# Fitting a nanobody to a Cgi-121 family protein

The target is a Cgi-121 family member from *Anaeramoeba flamelloides*.

Target sequence: MTHEICDWNETKNESSKITIKFFSKINNAENIFSLVKKGEIEKCFINPETIISEEHLLMATIRARRNQKNNSMKTRTIESEILWCLSPYKGVGMAFKHFGLQENFTEAIVLSFEEQPDFSVIQGEELAFNDSILQKHSNVDKIKDIYQISEDEIQLTSLKESVIMKMSVNNLRL

Its site combines an N-terminal strand and loop (T2 to N9), nearby I18, a helical stretch from E55 to K69, and a C-terminal segment from E161 to N170.

Starting nanobody: QVQLQESGGGLVQAGGSLRLSCAASGSTEGPLFPGWYRQAPGKQREFVAISIDDIIVYAGSVKGRFTISRDNAKNTVYLQMNSLEPEDTAVYYCNVAGNSKAYWGQGTQVTVSA

Numbering is sequential along each chain and follows no antibody scheme. Nothing here is measured in a lab: the structures are predicted, and each outcome is a computed judgment of the interface.

At the start, binder CDR2 pairs its backbone with the target's strand and lays hydrophobic side chains against target L58, M59 and I62. Every substitution is in the binder. Each mutant is made from, and compared with, the best design so far, called the template.

## CDR2 between strand and helix

What does S51D, in CDR2, do to predicted binding?

Result: It is sharply reduced. Binder S51 rests against target W8, whereas the mutant cannot be placed reliably. A likely reason is the cost of stripping water from a carboxylate beside an aromatic ring.

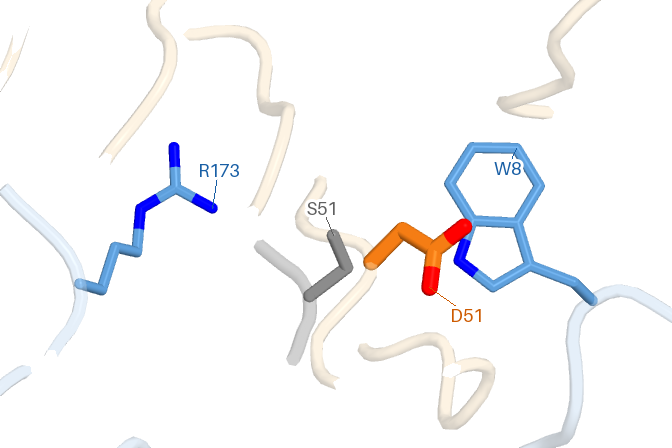
S51D laid onto the earlier design's pose near target W8 and R173, with the old side chain gray, the new one orange and target residues blue. Only one of the repeated predictions is pictured each time, with dashes for its possible hydrogen bonds; the text counts only contacts that most of the models share.

How do S51G and V57I, both in CDR2, fare together?

Result: The mutant ranks higher and becomes the template. Binder G51 only grazes target W8 and I62. Binder I57 keeps valine's contacts with target I5, L58 and I62, and trades target H3 for I18. Its extra carbon may fill this hydrophobic patch better, though neither substitution is tested alone.

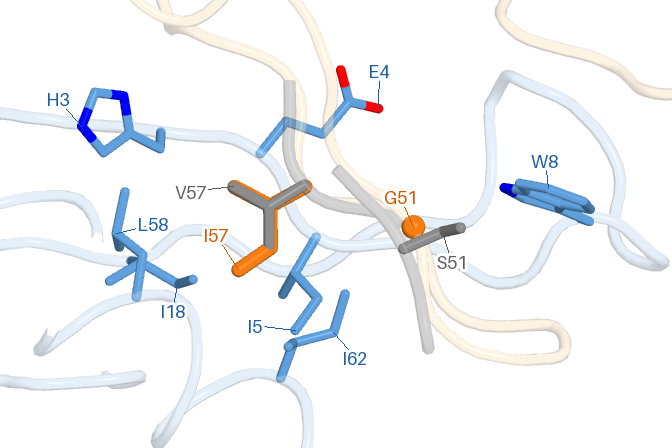
V57I and S51G with target H3, I5, W8, I18, L58 and I62.

What follows from I55T, in the same loop?

Result: Predicted affinity falls. Binder I55 lies against target I5, I62, R65 and R66. Threonine loses the R66 contact, and neighboring binder D54 loses its hydrogen bond to target N9 and salt bridge to target K69. A shorter, polar side chain probably covers this surface less well.

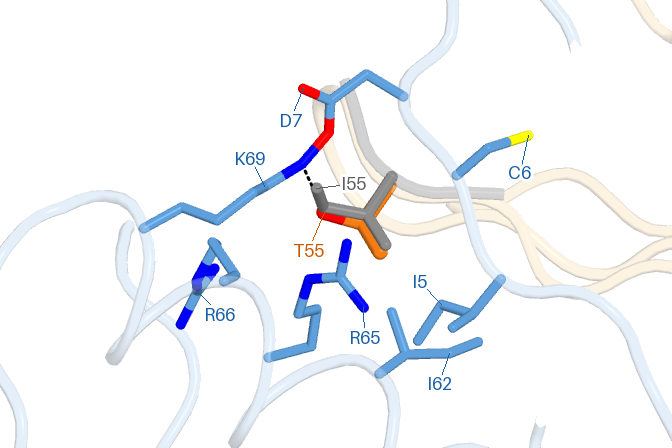
I55T with target I5, I62, R65, R66 and K69.

## The CDR3 and CDR2 sides of the site

Does N99V, in CDR3, alter predicted binding?

Result: It is essentially unchanged, and the template stays. Asparagine only brushes target M165, and valine only brushes target M165 and V169. The added hydrophobic surface seems too loosely engaged to matter.

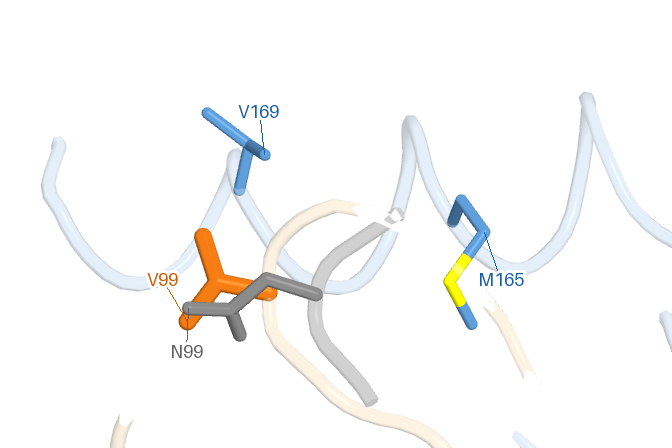
N99V with target M165 and V169.

Where does a mutant with D53G in CDR2 and G98S in CDR3 rank?

Result: It ranks lower. Binder D53 forms a salt bridge with target R66, which glycine cannot supply. Binder position 98 goes from a faint contact with target M165 to no consistent contact. The lost charge pair is a plausible cause, but the two effects are not separated.

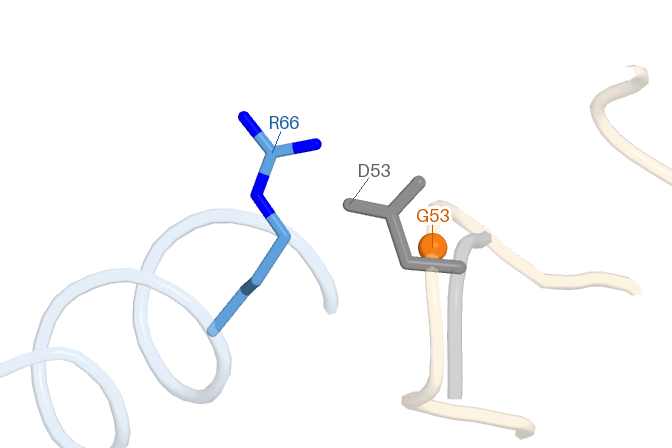
D53G with target R66.

How does the calculation treat I55F in CDR2?

Result: It is strongly disfavored. Isoleucine's contacts with target I5, I62, R65 and R66 give way to an uncertain placement of the binder. Together with the threonine result, this suggests a space that suits a branched aliphatic side chain and has little room for a ring.

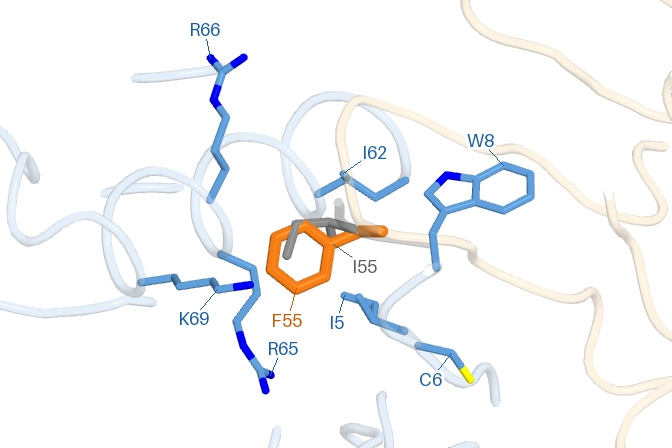
I55F with target I5, I62, R65 and R66.

What happens with I57Y and Y58F, neighbors in CDR2?

Result: Predicted affinity falls steeply, and no dependable binding arrangement emerges. In the template, binder I57 sits among target I5, I18, L58 and I62, while binder Y58 pairs its backbone with target E4. Tyrosine may be too bulky and polar for position 57. Y58F removes only a hydroxyl, though its share is unknown.

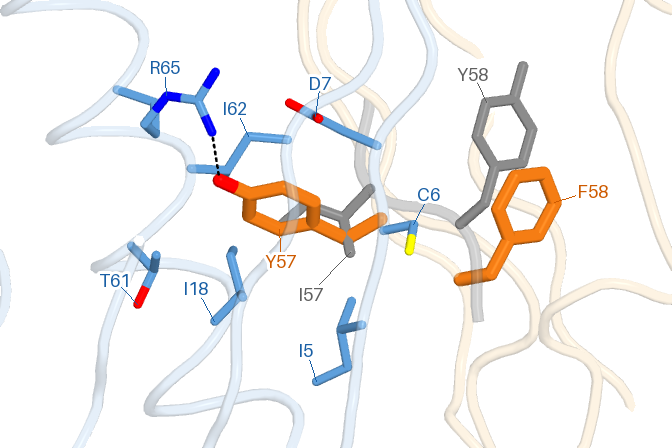
I57Y and Y58F with target I5, C6, I18, T61 and I62.

What is the effect of A102R in CDR3?

Result: Predicted binding is greatly improved, and this mutant becomes the template. Alanine simply touches target E161. Arginine forms salt bridges with both target E55 and E161 and lies along target I164 and M165. Its long stem and positive tip appear well matched to acids bordered by hydrophobic residues. Binder G60 also gains a backbone hydrogen bond with target T2.

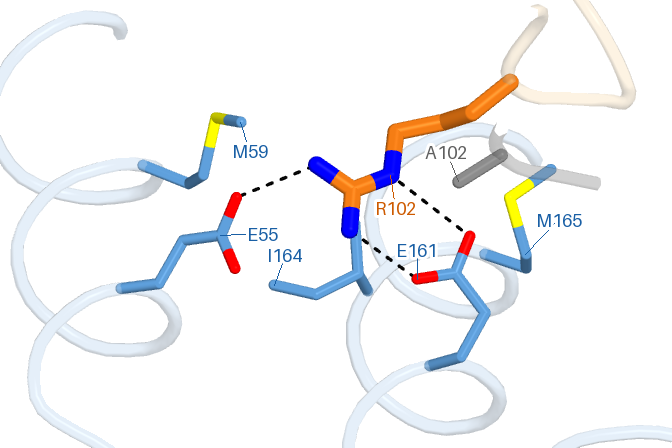
A102R with target E55, E161, I164 and M165.

## Charged flanks and the central helix

How does the design respond to D54Y in CDR2 with R102L in CDR3?

Result: It ranks far lower. Binder Y54 keeps the backbone bond to target W8 and touches target N9, but the salt bridge to target K69 is gone. Binder L102 still meets target E161, yet cannot form a charge pair with either glutamate. Losing salt bridges in both loops probably outweighs the new contacts, including a hydrogen bond from binder W104 to target E161.

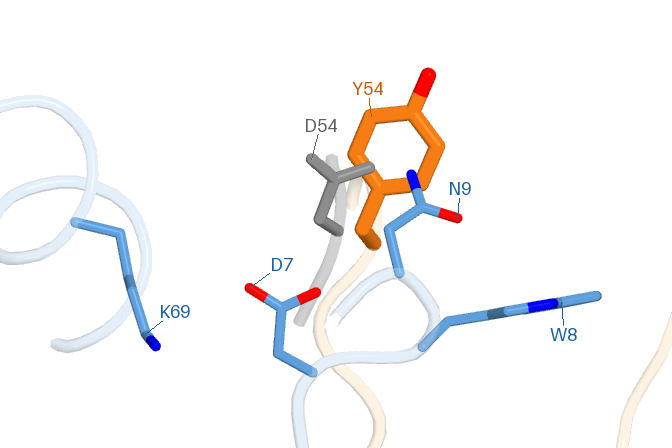
D54Y with target D7, W8, N9 and K69.

What comes of F33Y in CDR1 combined with I50S and G51R in CDR2?

Result: Predicted binding is much reduced. Binder F33 and I50 both press against target M59, while their more polar replacements make only glancing contacts. Binder R51 does reach target W8. Uncovering the methionine could be costly, as could placing a charge at position 51, which would echo S51D.

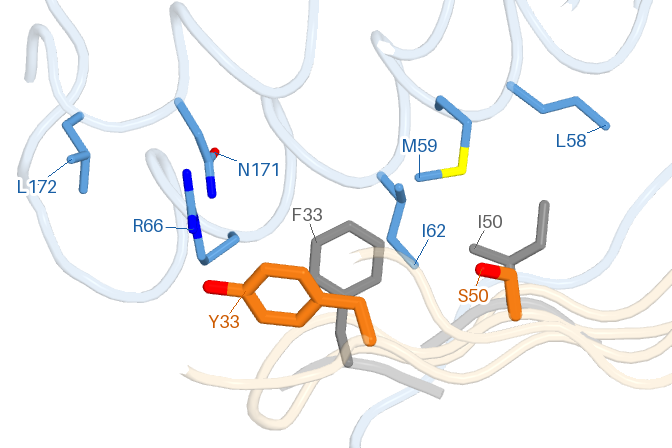
I50S and F33Y with target L58, M59, I62 and R66.

How do I50F and I56L in CDR2 fare alongside R102M in CDR3?

Result: The calculation heavily disfavors them. Binder F50 extends its contacts from target M59 to L58 and I62, and binder L56 adds packing against target C6. Binder M102 touches target E161 and M165 but lacks arginine's salt bridges. As with R102L, lost charge is a likely cause, although binder I57 also loses contact with target I18.

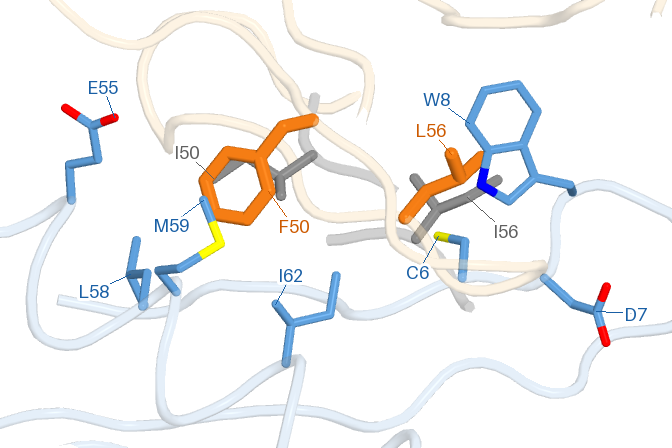
I56L and I50F with target C6, W8, L58, M59 and I62.

What do E29S in CDR1 and D54G in CDR2 do to predicted affinity?

Result: It falls. Binder position 29 has no stable target contact in either form. Binder G54 retains the backbone bond to target W8 but gives up the salt bridge to target K69. That loss, perhaps with a more flexible loop, may explain the drop, even though binder D53 gains a bridge to target R66.

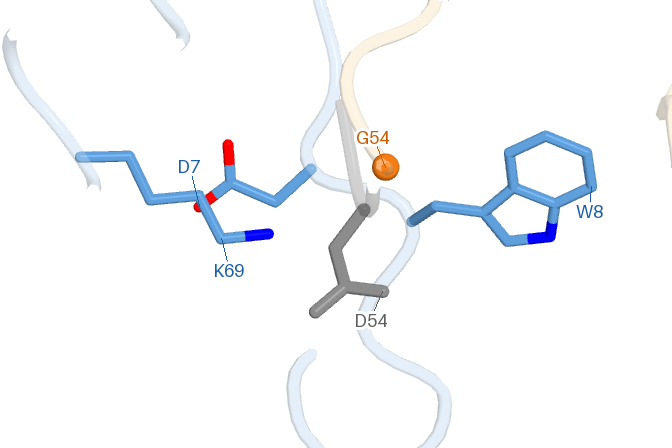
D54G with target D7, W8 and K69.

Where do I50R, D54P and I55P, all in CDR2, leave the design?

Result: It ranks far below the template and has no trustworthy modelled placement. In the template, binder I50 covers target M59, binder D54 pairs its backbone with target W8, and binder I55 nestles against the helix. Proline restricts the backbone and lacks an amide hydrogen, so consecutive prolines may distort the loop. Arginine may also suit the hydrophobic surface poorly.

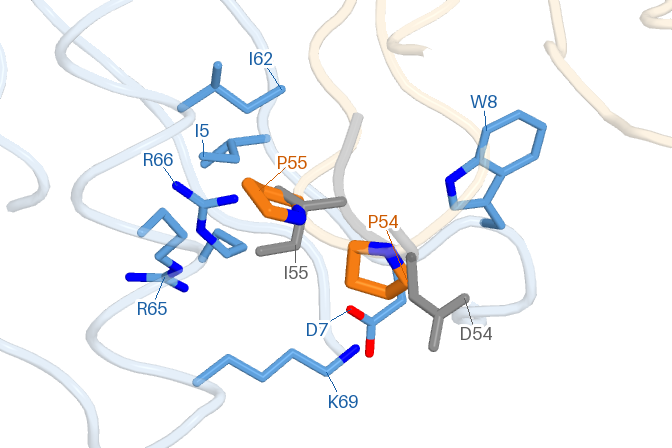
I55P and D54P laid onto the earlier design's pose, with target W8, I62, R65, R66 and K69.

## The strand edge and surrounding loops

What is the outcome of P31M in CDR1, I56A in CDR2 and K101R in CDR3?

Result: Predicted binding is about the same, so the template is retained. Binder A56 preserves isoleucine's backbone bond to target C6 and its contact with target W8, suggesting that a large side chain is dispensable here. Before and after, binder position 31 has no lasting target contact and position 101 only skims target M165.

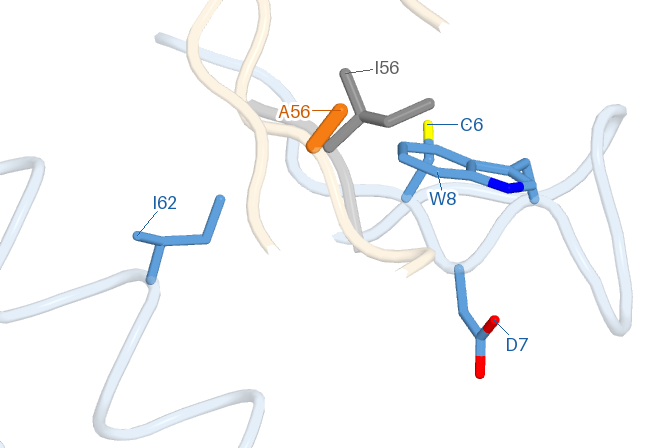
I56A with target C6, D7, W8 and I62.

How does a mutant with D54G and I56A in CDR2 and G98D in CDR3 compare?

Result: Predicted affinity falls a long way. The backbone bonds to target W8 and C6 survive, but binder position 54 loses its bridge to target K69, and position 56 no longer leans on target W8. Binder position 98 makes no regular contact as either residue. The contacts do not clearly explain why this drop exceeds that of the earlier D54G mutant.

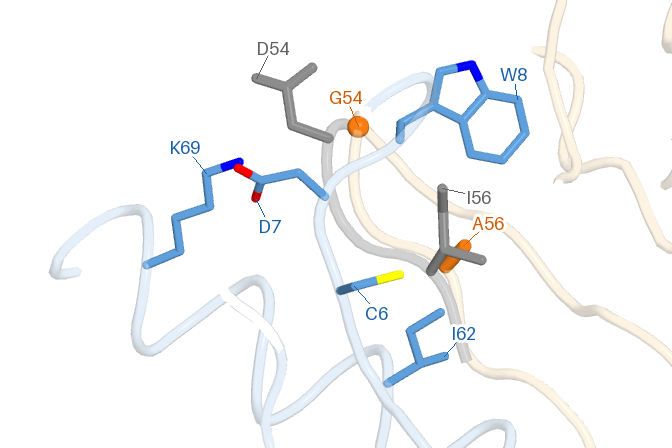
I56A and D54G with target C6, D7, W8 and K69.

What results from I56A and Y58F in CDR2 with S100G in CDR3?

Result: The mutant is favored by the calculation and becomes the template. Binder A56 and F58 keep their backbone bonds to target C6 and E4, respectively. Where binder S100 only grazes target M165, G100 makes a backbone hydrogen bond to target S168, perhaps because glycine lets the loop settle closer. Binder F33 gains contacts with target R63 and S168, and binder D53 bridges to target R66. No substitution can be credited alone, but the tolerance of Y58F here points to I57Y as the likelier problem in their earlier pairing.

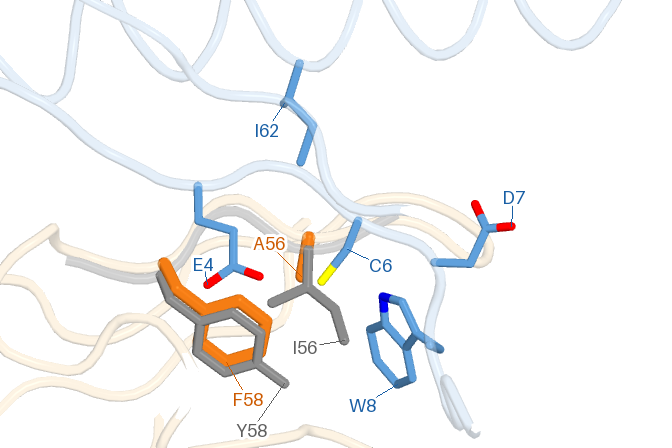
I56A and Y58F with target E4, C6, D7 and W8.

## The whole interface

This last template is the best design overall and ranks far higher than the start. It carries S51G, I56A, V57I, Y58F, S100G and A102R.

Final nanobody: QVQLQESGGGLVQAGGSLRLSCAASGSTEGPLFPGWYRQAPGKQREFVAIGIDDIAIFAGSVKGRFTISRDNAKNTVYLQMNSLEPEDTAVYYCNVAGNGKRYWGQGTQVTVSA

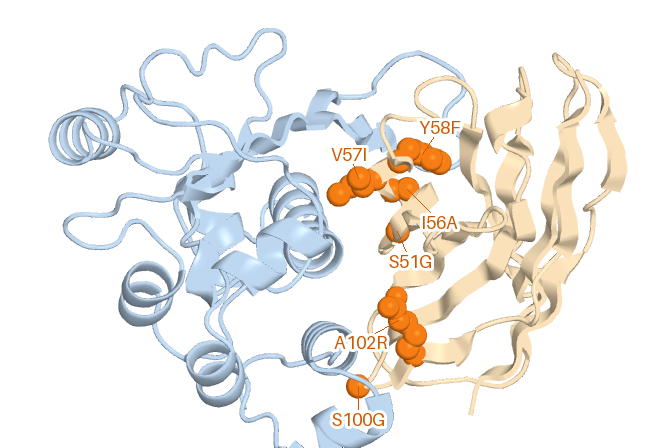
The final complex, with the target pale blue, the binder pale orange and the side chains that differ from the start as orange spheres.

## What this target wants from a binder

The predictions favor backbone pairing of binder positions 54, 56, 58 and 60 with target W8, C6, E4 and T2. Alanine suffices at binder position 56, and phenylalanine at 58. Beside this strand, they favor isoleucines at binder positions 55 and 57, hydrophobic residues at 33 and 50 against the helix, and a small, uncharged residue at 51.

Around that core, they favor complementary charges: binder D53 with target R66, binder D54 with target K69, and binder R102 with target E55 and E161. That arginine gives the clearest predicted gain from a single substitution. Glycine at binder position 100 may help CDR3 reach target S168.

The calculation argues against threonine or phenylalanine at binder position 55 and aspartate at 51. With less certainty, because the substitutions come in groups, it also disfavors tyrosine at 57, polar residues at 50, prolines at 54 and 55, and giving up salt bridges for glycine or hydrophobic bulk.